Worked problems on a nanobody against a Single Cache domain-containing protein

The target is the Single Cache domain-containing protein from Noviherbaspirillum denitrificans; the sequence used may be one domain of it.

Target sequence: MSRLSSVFIGVAVLCSAQSALAETERESEVKQLVKKAAAHIKTNGLDKACKDFSSTDTGFLKGELYVFVQDVNIKVLCHPTNARLVGKELLDLKDADGKAFNHEMAELAKSKGSGWITYRWPNPVTQQIGTKTTYIERVGDMIVGSGIYK

Starting nanobody, the first running best: QVQLVESGGGLVQAGGSLRLSCAASGRNFIVARSAWFRQAPGKEREFVAAVISVKKPKYADSVKGRFTISRDNAKNTVFLQMNSLKPEDTAVYYCAAIGLVEVDGSYRLKDYWGQGTQVTVSS

A model of the two together, with the target as the first chain:
Amino acid sequence: MSRLSSVFIGVAVLCSAQSALAETERESEVKQLVKKAAAHIKTNGLDKACKDFSSTDTGFLKGELYVFVQDVNIKVLCHPTNARLVGKELLDLKDADGKAFNHEMAELAKSKGSGWITYRWPNPVTQQIGTKTTYIERVGDMIVGSGIYK
Amino acid sequence: QVQLVESGGGLVQAGGSLRLSCAASGRNFIVARSAWFRQAPGKEREFVAAVISVKKPKYADSVKGRFTISRDNAKNTVFLQMNSLKPEDTAVYYCAAIGLVEVDGSYRLKDYWGQGTQVTVSS
């Protein structure tokens, strides 16, 4: 067994720790954005909030971060990167890998009211399909979500 | 099935302009991202422009300020306005789209490519 095995273990640990700290900060930013968006809907109503979520000067649309809103049956109410999704019922939607992730999203909202879901979705920064990790929070009959791309 | 059809290519003198169009055919296709790529002879296909949101199009550095991507969502059509064309812009231009297509009663996220349209810029 060569000395290379020891070197690989050491390098892997350092890279993993740096990645975990960066991902924790990004995940915290996503959760705070969703909580801010949920409060914004409660205060200002959905119509005003959806307009603000689509605008770059309101603090809800930044780089790969954006806020979407669906009802608890996965009817799309707000989508800043694709307005054509609004009004669509996407419960059975399968991502690029065939995952019916909106079933998981609806169940999470019903059972826990919030949590994380991972699926394949277009990244507005890279303009390619990426692996998105989305935090959702239930607000009455709505699900508010945002995510980051791995 | 979804089909992307490019048009508007052709021969133009350096400094001229062309406008490419890409129409998506097929019912129940909801476009999420529209893009243009190009491939010159002997080179790899390269990114030109893309839009997911009308507020933040992305461009390759080589075309910034000269090319403009836009989308007509009502007609399911994307455009590439190419101004100040250079001989280096000579390539086959491909339309690409990521979107939702209805398969067996549910939507699936997929990507699609057109057949390409030739753009030739003479000196």

The structures and the effects of mutations given here are all computed, the effects from scores of the modelled interface, and none is measured by experiment.

Problem (round 1): Two mutations are made together in the nanobody's third CDR loop, L to W at position 100 and S to Y at position 106. Is the double variant predicted to bind the target worse?

Solution: Yes, much worse, by prediction, and the running best stays as it is. Before the change, the binder's L100 sits against the target's L90 and L93, and S106 touches D92. Afterwards the model cannot place W100 or Y106 with any certainty. Perhaps two large aromatic side chains are too bulky for the space, but the round does not show which mutation does the harm.

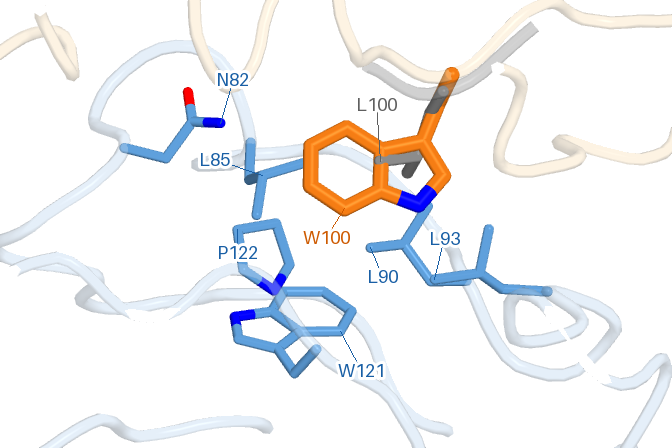
L to W at position 100 of the binder, with the old side chain in gray, the new one in orange and the target's residues, among them L90, L93 and W121, in blue. These views use one predicted model apiece and draw its polar contacts as dashes; only those that persist from model to model count as bonds in the text.

Problem (round 2): R to L at position 108 also falls in the third CDR loop. I would appreciate it if you could let me know whether this substitution tends to improve or spoil predicted binding to the target.

Solution: It seems to do neither; the prediction is about level, and R108 stays in the running best. Both R108 and L108 lie against the target's K94. Arginine and lysine are both positively charged, so R108 probably draws little benefit from its charge here, and an uncharged leucine can take its place at no clear cost.

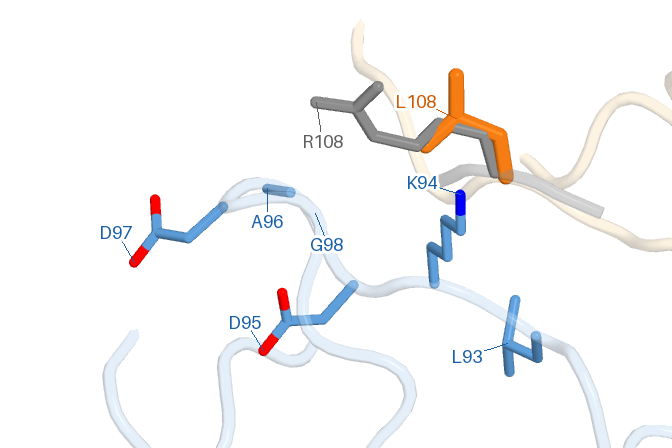
R to L at position 108 of the binder, near the target's L93, K94 and D95.

Problem (round 3): I to V at position 98, early in the third CDR loop, shortens a greasy side chain slightly. Does it help or hurt predicted binding?

Solution: It hurts, and the mutation is not carried forward. In the running best, I98 rests on the target's Q128 and I129, on a strand. V98 has no reliably modelled position, so its contacts cannot be compared directly. A plausible reason is size: valine is also hydrophobic but smaller than isoleucine, and may fill this spot less well.

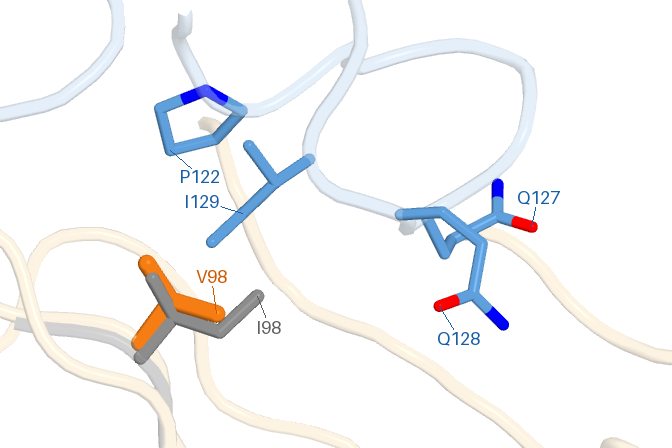
I to V at position 98 of the binder, near the target's P122, Q128 and I129.

Problem (round 4): I to N at position 52, in the second CDR loop, swaps a hydrophobic side chain for a polar one. Is it likely to be harmful to binding?

Solution: No, it is likely beneficial: the predicted binding is better, and N52 enters the running best. I52 touches the target's T81, P124 and Q127. N52 keeps only the contact with Q127, but its backbone now forms a hydrogen bond to that residue. Part of the gain may come from polar asparagine being better suited than isoleucine to lie beside polar glutamine.

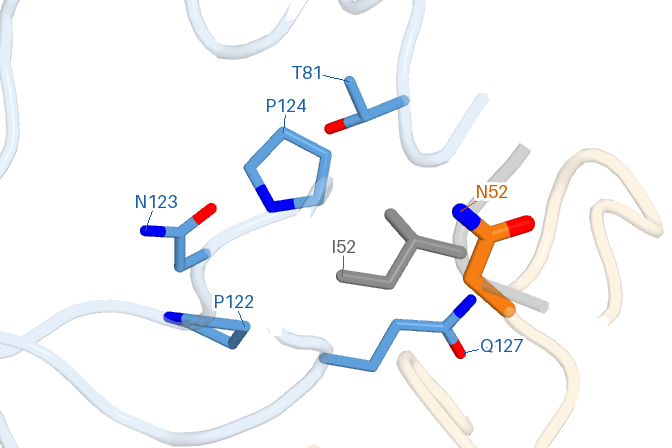
I to N at position 52 of the binder, near the target's T81, P124 and Q127.

Problem (round 5): Two mutations arrive together, F to H at position 29 in the first CDR loop and S to A at position 53 in the second. Would you keep this variant or drop it?

Solution: Drop it; predicted binding suffers, and F29 and S53 remain. F29 has only a marginal contact with the target's R84, and H29 has no lasting one. The side chain of S53 hydrogen-bonds to the backbone of T81; A53 touches R84 instead. Elsewhere the binder's V54 gains a contact with A83, and the side chain of K58 gains a hydrogen bond to the backbone of P124. Alanine cannot replace serine's side-chain hydrogen bond, which may matter, but the two mutations are not separated.

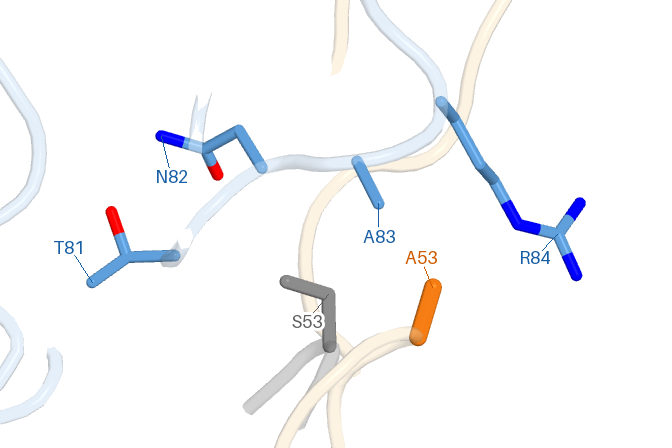
S to A at position 53 of the binder, near the target's T81, N82 and R84.

Problem (round 6): L to W at position 109, late in the third CDR loop, puts in a much larger side chain. Would you expect it to destabilise the binder–target complex?

Solution: Yes, the complex is likely destabilised, and L109 stays. L109 shares a backbone-to-backbone hydrogen bond with the target's K94 and touches D95, W121, P122 and I129. W109 loses that hydrogen bond and the contact with I129. Other losses follow: the side-chain hydrogen bond from R33 to the backbone of Q127, the contact of I98 with Q128 and that of L100 with L90. The binder's R108 also comes near K94, like charge facing like. A new hydrogen bond from the backbone of N73 to R84 does not make up for this. Tryptophan's bulk probably disturbs the fit.

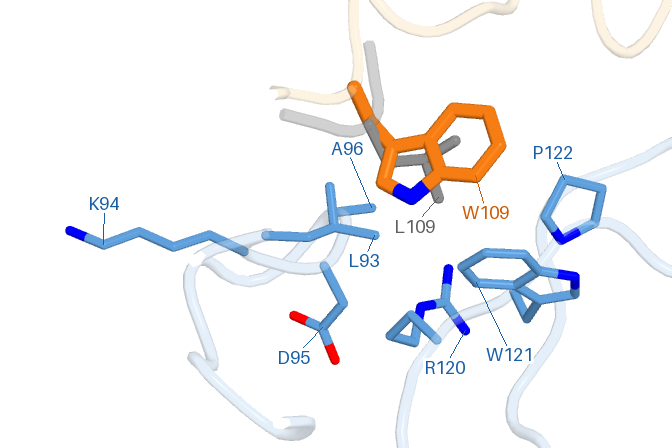
L to W at position 109 of the binder, near the target's K94, D95, W121 and P122.

Problem (round 7): I to S at position 98 returns to the third CDR loop, this time with a small polar side chain. Is the variant predicted to bind the target worse?

Solution: Yes, much worse, and I98 is kept. In the running best, I98 now touches the target's P122 as well as Q128 and I129. S98, like V98 earlier, cannot be placed with confidence. Serine is both smaller and more polar than isoleucine, so it probably gives up most of the hydrophobic contact that valine would only reduce.

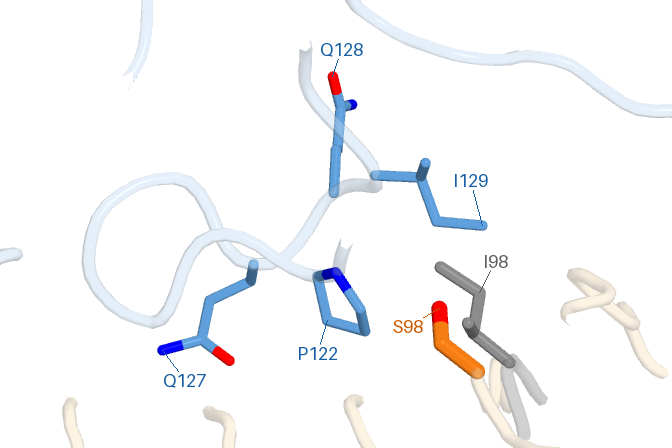
I to S at position 98 of the binder, near the target's P122, Q128 and I129.

Problem (round 8): Two mutations are paired, R to T at position 33 in the first CDR loop and L to V at position 109 in the third. I would appreciate it if you could let me know whether the pair tends to improve or spoil predicted binding.

Solution: It seems to do neither; the prediction is about even, and neither mutation is carried forward. T33 still touches the target's Q127 but lacks the side-chain hydrogen bond that R33 makes to its backbone. V109 keeps the backbone pairing with K94 and the contacts with D95, W121 and I129, trading P122 for A96. The backbone of V51 gains a hydrogen bond to Q127. These small losses and gains may offset each other, though the pair hides what each mutation does alone.

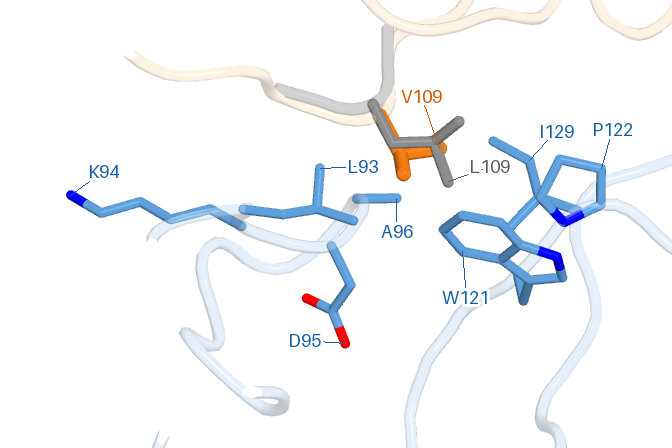
L to V at position 109 of the binder, near the target's K94, A96, W121 and P122.

Problem (round 9): R to S at position 33, in the first CDR loop, replaces a long charged side chain with a short polar one. Does it help or hurt predicted binding?

Solution: It helps, and S33 joins the running best. R33 makes one side-chain hydrogen bond to the backbone of the target's Q127 and also touches that residue. S33 keeps both and adds a second hydrogen bond to Q127. A small, uncharged, polar side chain appears to suit this glutamine well.

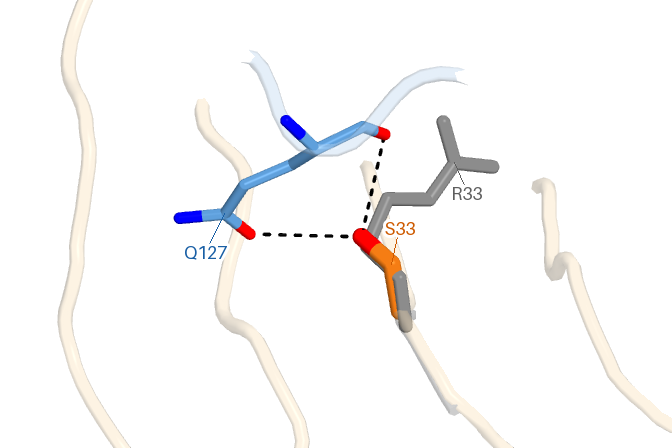
R to S at position 33 of the binder, beside the target's Q127.

Problem (round 10): Two conservative mutations come together in the third CDR loop, L to I at position 100 and D to E at position 111. Is the pair likely to be harmful to binding?

Solution: No, likely beneficial: the prediction improves, and both I100 and E111 enter the running best. The contacts say little about why. L100 and I100 alike touch the target's L85, L93 and W121. D111 has no lasting contact with the target, and E111 makes only a marginal one with I129. Nor can the gain be assigned to one mutation rather than the other.

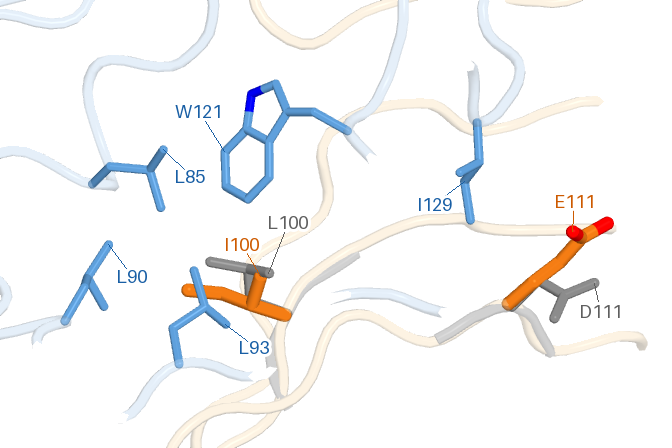
L to I at position 100 and D to E at position 111 of the binder, near the target's L85, L93, W121 and I129.

Problem (round 11): Y to L at position 107, in the third CDR loop, exchanges an aromatic side chain for a smaller aliphatic one. Would you keep this variant or drop it?

Solution: Drop it; predicted binding suffers, and Y107 stays. Y107 lies against the target's L90 and L93 and shares a backbone-to-backbone hydrogen bond with K94. L107 keeps that bond and the contact with L93 but loses L90, while the neighbouring I100 loses L85. Leucine is hydrophobic too, so the shortfall may lie in the size or aromatic character of the lost ring.

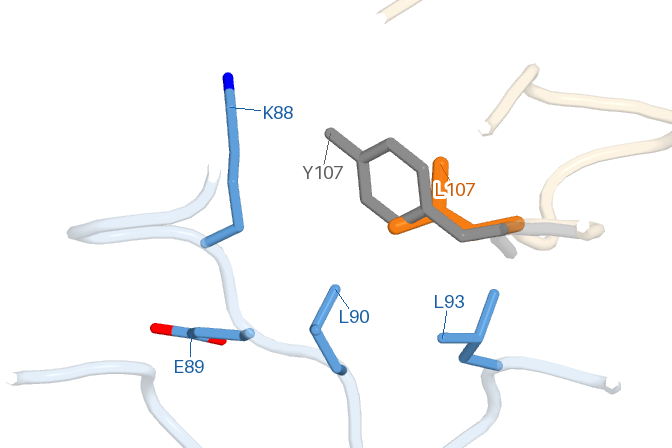
Y to L at position 107 of the binder, near the target's E89, L90 and L93.

Problem (round 12): Y to Q at position 107 tries a polar, non-aromatic side chain at the same place. Would you expect it to destabilise the binder–target complex?

Solution: Yes, and strongly, according to the prediction; the running best does not change. Q107 keeps the backbone pairing with the target's K94 and the contact with L93, and its side chain gains a hydrogen bond to the backbone of E89. Yet the contact with L90 goes, as does that between I100 and L85. Beside leucines, a polar side chain is probably a poor exchange for a large aromatic one, even with an added hydrogen bond.

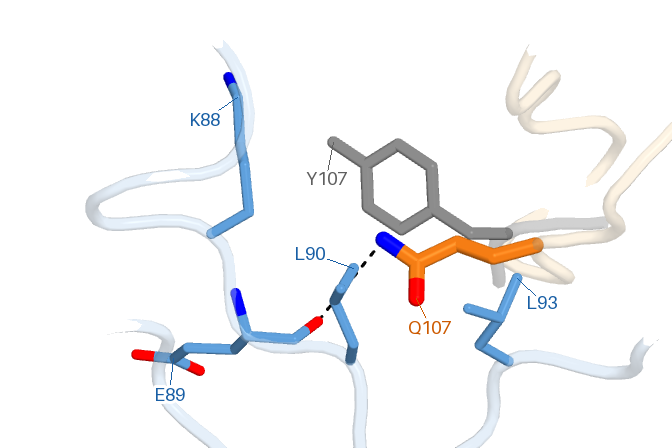
Y to Q at position 107 of the binder, near the target's E89, L90 and L93.

Problem (round 13): I to A at position 100, in the third CDR loop, cuts the side chain down to a single methyl group. Is this variant predicted to bind the target worse?

Solution: Yes, much worse, and I100 is retained. I100 touches the target's L85, L93 and W121, whereas A100 has no lasting contact with the target at all. L109 also loses its contact with I129. Alanine is probably too small to reach the hydrophobic surface that isoleucine covers.

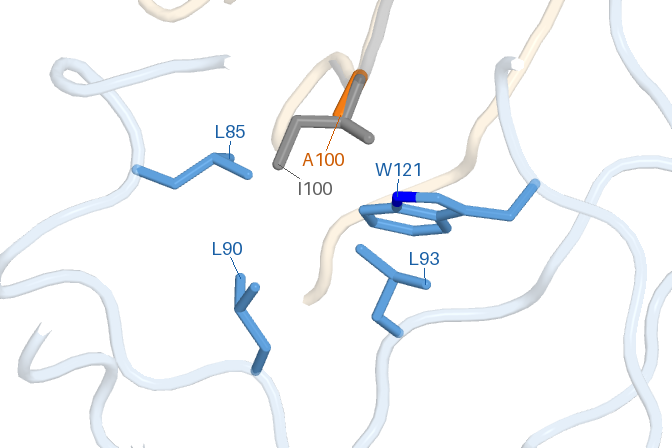
I to A at position 100 of the binder, near the target's L85, L93 and W121.

Problem (round 14): V to L at position 54, in the second CDR loop, lengthens a hydrophobic side chain a little. I would appreciate it if you could let me know whether it tends to improve or spoil predicted binding.

Solution: It seems to do neither, and V54 remains. Either side chain touches the target's T81 and nothing else. Since the two are similar in character and make the same single contact, a near-level prediction is unsurprising.

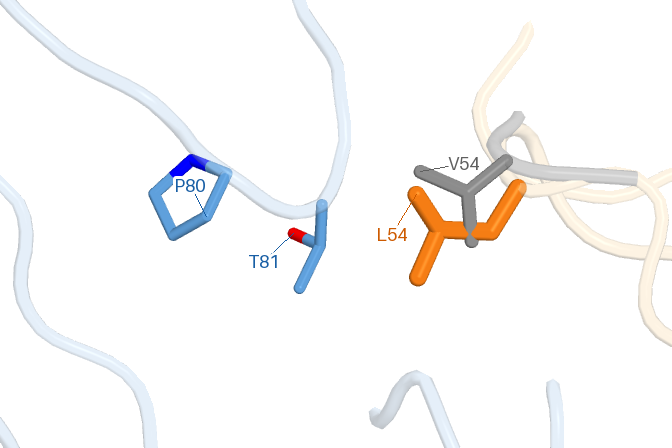
V to L at position 54 of the binder, near the target's P80 and T81.

Problem (round 15): Y to M at position 107 offers a long, flexible, hydrophobic side chain in the third CDR loop. Does it help or hurt predicted binding?

Solution: It hurts, and Y107 stays in the running best. M107 repeats the pattern of L107: the backbone pairing with the target's K94 and the contact with L93 survive, the contact with L90 is lost, and I100 lets go of L85. Hydrophobic character alone does not seem enough here, which again suggests that tyrosine's aromatic ring matters.

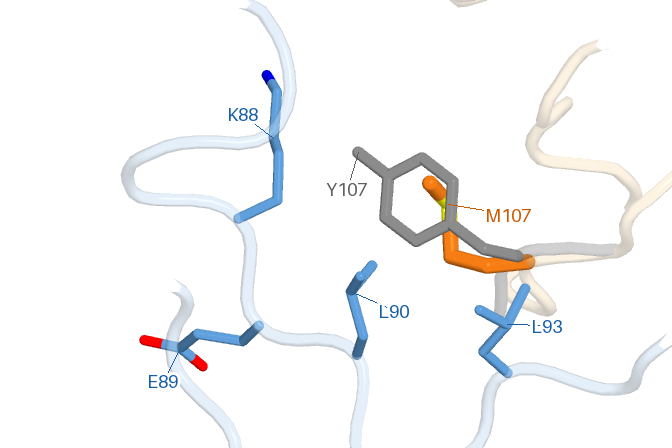
Y to M at position 107 of the binder, near the target's E89, L90 and L93.

Problem (round 16): L to V at position 109, in the third CDR loop, is now tried on its own. Is it likely to be harmful to binding?

Solution: No, likely neutral; the prediction is about the same, and L109 is kept. V109 retains the backbone pairing with the target's K94 and the contacts with D95, W121 and I129, while A96 replaces P122. The backbone of N73 also gains a hydrogen bond to R84. Valine is slightly smaller but still hydrophobic, which probably explains why so little changes.

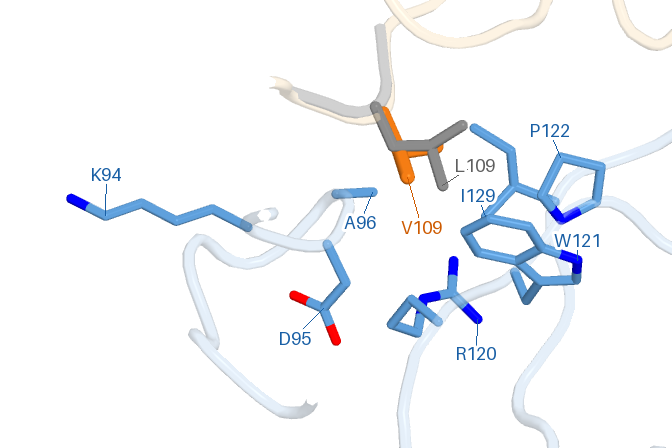
L to V at position 109 of the binder, near the target's K94, A96, W121 and P122.

Problem (round 17): V to F at position 51, in the second CDR loop, introduces a bulky aromatic side chain. Would you keep this variant or drop it?

Solution: Drop it; predicted binding suffers greatly, and V51 stays. The backbone of V51 hydrogen-bonds to the target's Q127, but F51 has only a faint contact there. Its neighbours lose ground too: S33 its contact with Q127, S53 its contact with N82, and K56 its backbone hydrogen bond to Q127. The larger ring probably forces this part of the binder out of place.

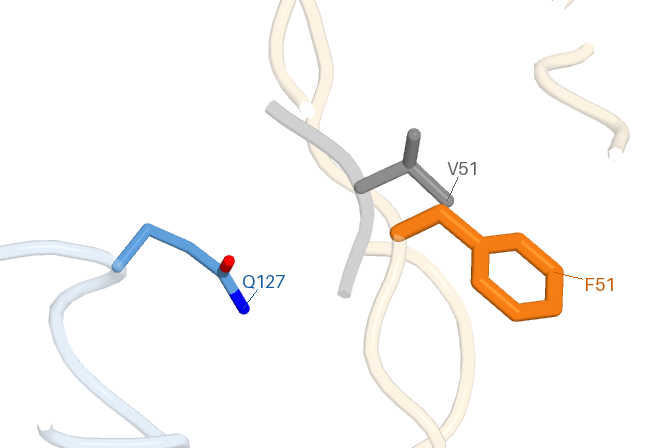
V to F at position 51 of the binder, beside the target's Q127.

Problem (round 18): Two mutations are made together, V to I at position 31 in the first CDR loop and K to Q at position 110 in the third. Would you expect them to destabilise the binder–target complex?

Solution: No, the predicted stability stays about the same, and neither mutation is carried forward. The backbone of residue 31 hydrogen-bonds to the target's N82 with either side chain, and neither K110 nor Q110 has a lasting contact with the target. With the listed contacts unchanged, there is little to separate the two designs.

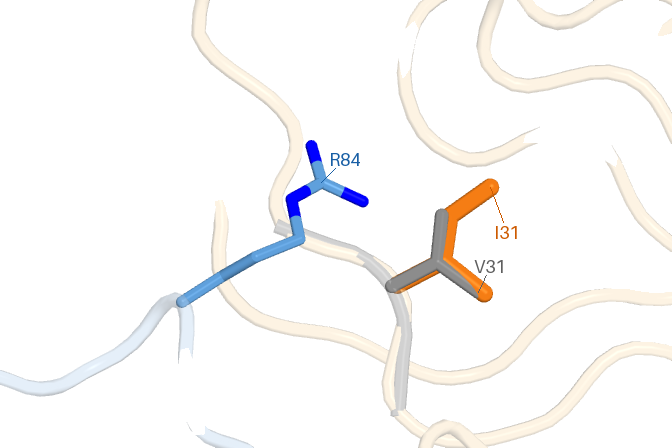
V to I at position 31 of the binder, near the target's R84.

The last running best, and so the overall best, carries four mutations: I to N at position 52, R to S at position 33, L to I at position 100 and D to E at position 111. It is predicted to bind far better than the starting nanobody.

Final nanobody: QVQLVESGGGLVQAGGSLRLSCAASGRNFIVASSAWFRQAPGKEREFVAAVNSVKKPKYADSVKGRFTISRDNAKNTVFLQMNSLKPEDTAVYYCAAIGIVEVDGSYRLKEYWGQGTQVTVSS

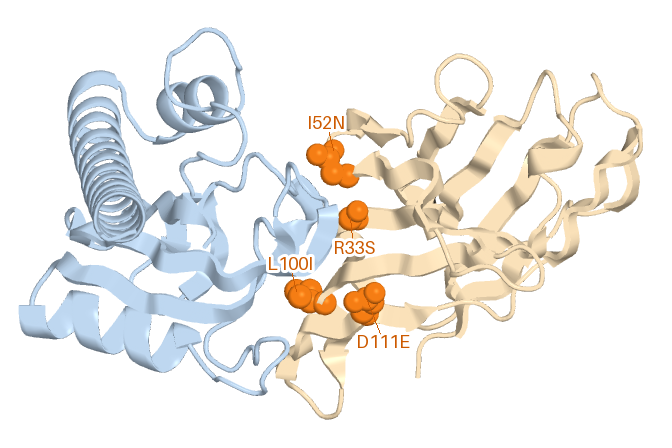
The whole final complex, with the target in pale blue, the binder in pale orange and the side chains that differ from the start as orange spheres.

What does this target want from a binder? The predictions favor a hydrophobic third CDR loop set against the target's L85, L90, L93, W121, P122 and I129. Position 98 favors isoleucine; valine is predicted to be worse and serine much worse. Position 100 needs a mid-sized aliphatic side chain, since alanine is predicted to fail badly. Isoleucine may be better than leucine there, but it was tried only together with the change at 111, and tryptophan only together with the change at 106. Position 107 favors tyrosine over leucine, methionine and, most clearly, glutamine. Position 109 accepts leucine or valine, both of which keep the backbone pairing with K94, but not tryptophan.

Around the target's Q127, the predictions favor small or polar side chains from the first two CDR loops: serine at 33, asparagine at 52, and valine rather than phenylalanine at 51, where the backbone makes the contact. Serine at 53 is probably worth keeping for its hydrogen bond to T81, though its loss was tested only alongside a change at 29.

Positions 54 and 108 look tolerant of the swaps tried, as do 31 and 110, tested as a pair. The main things to avoid are oversized aromatics at 51 and 109, and small or polar side chains where the third loop meets the hydrophobic surface. An added hydrogen bond is no guarantee of a gain, as glutamine at 107 shows.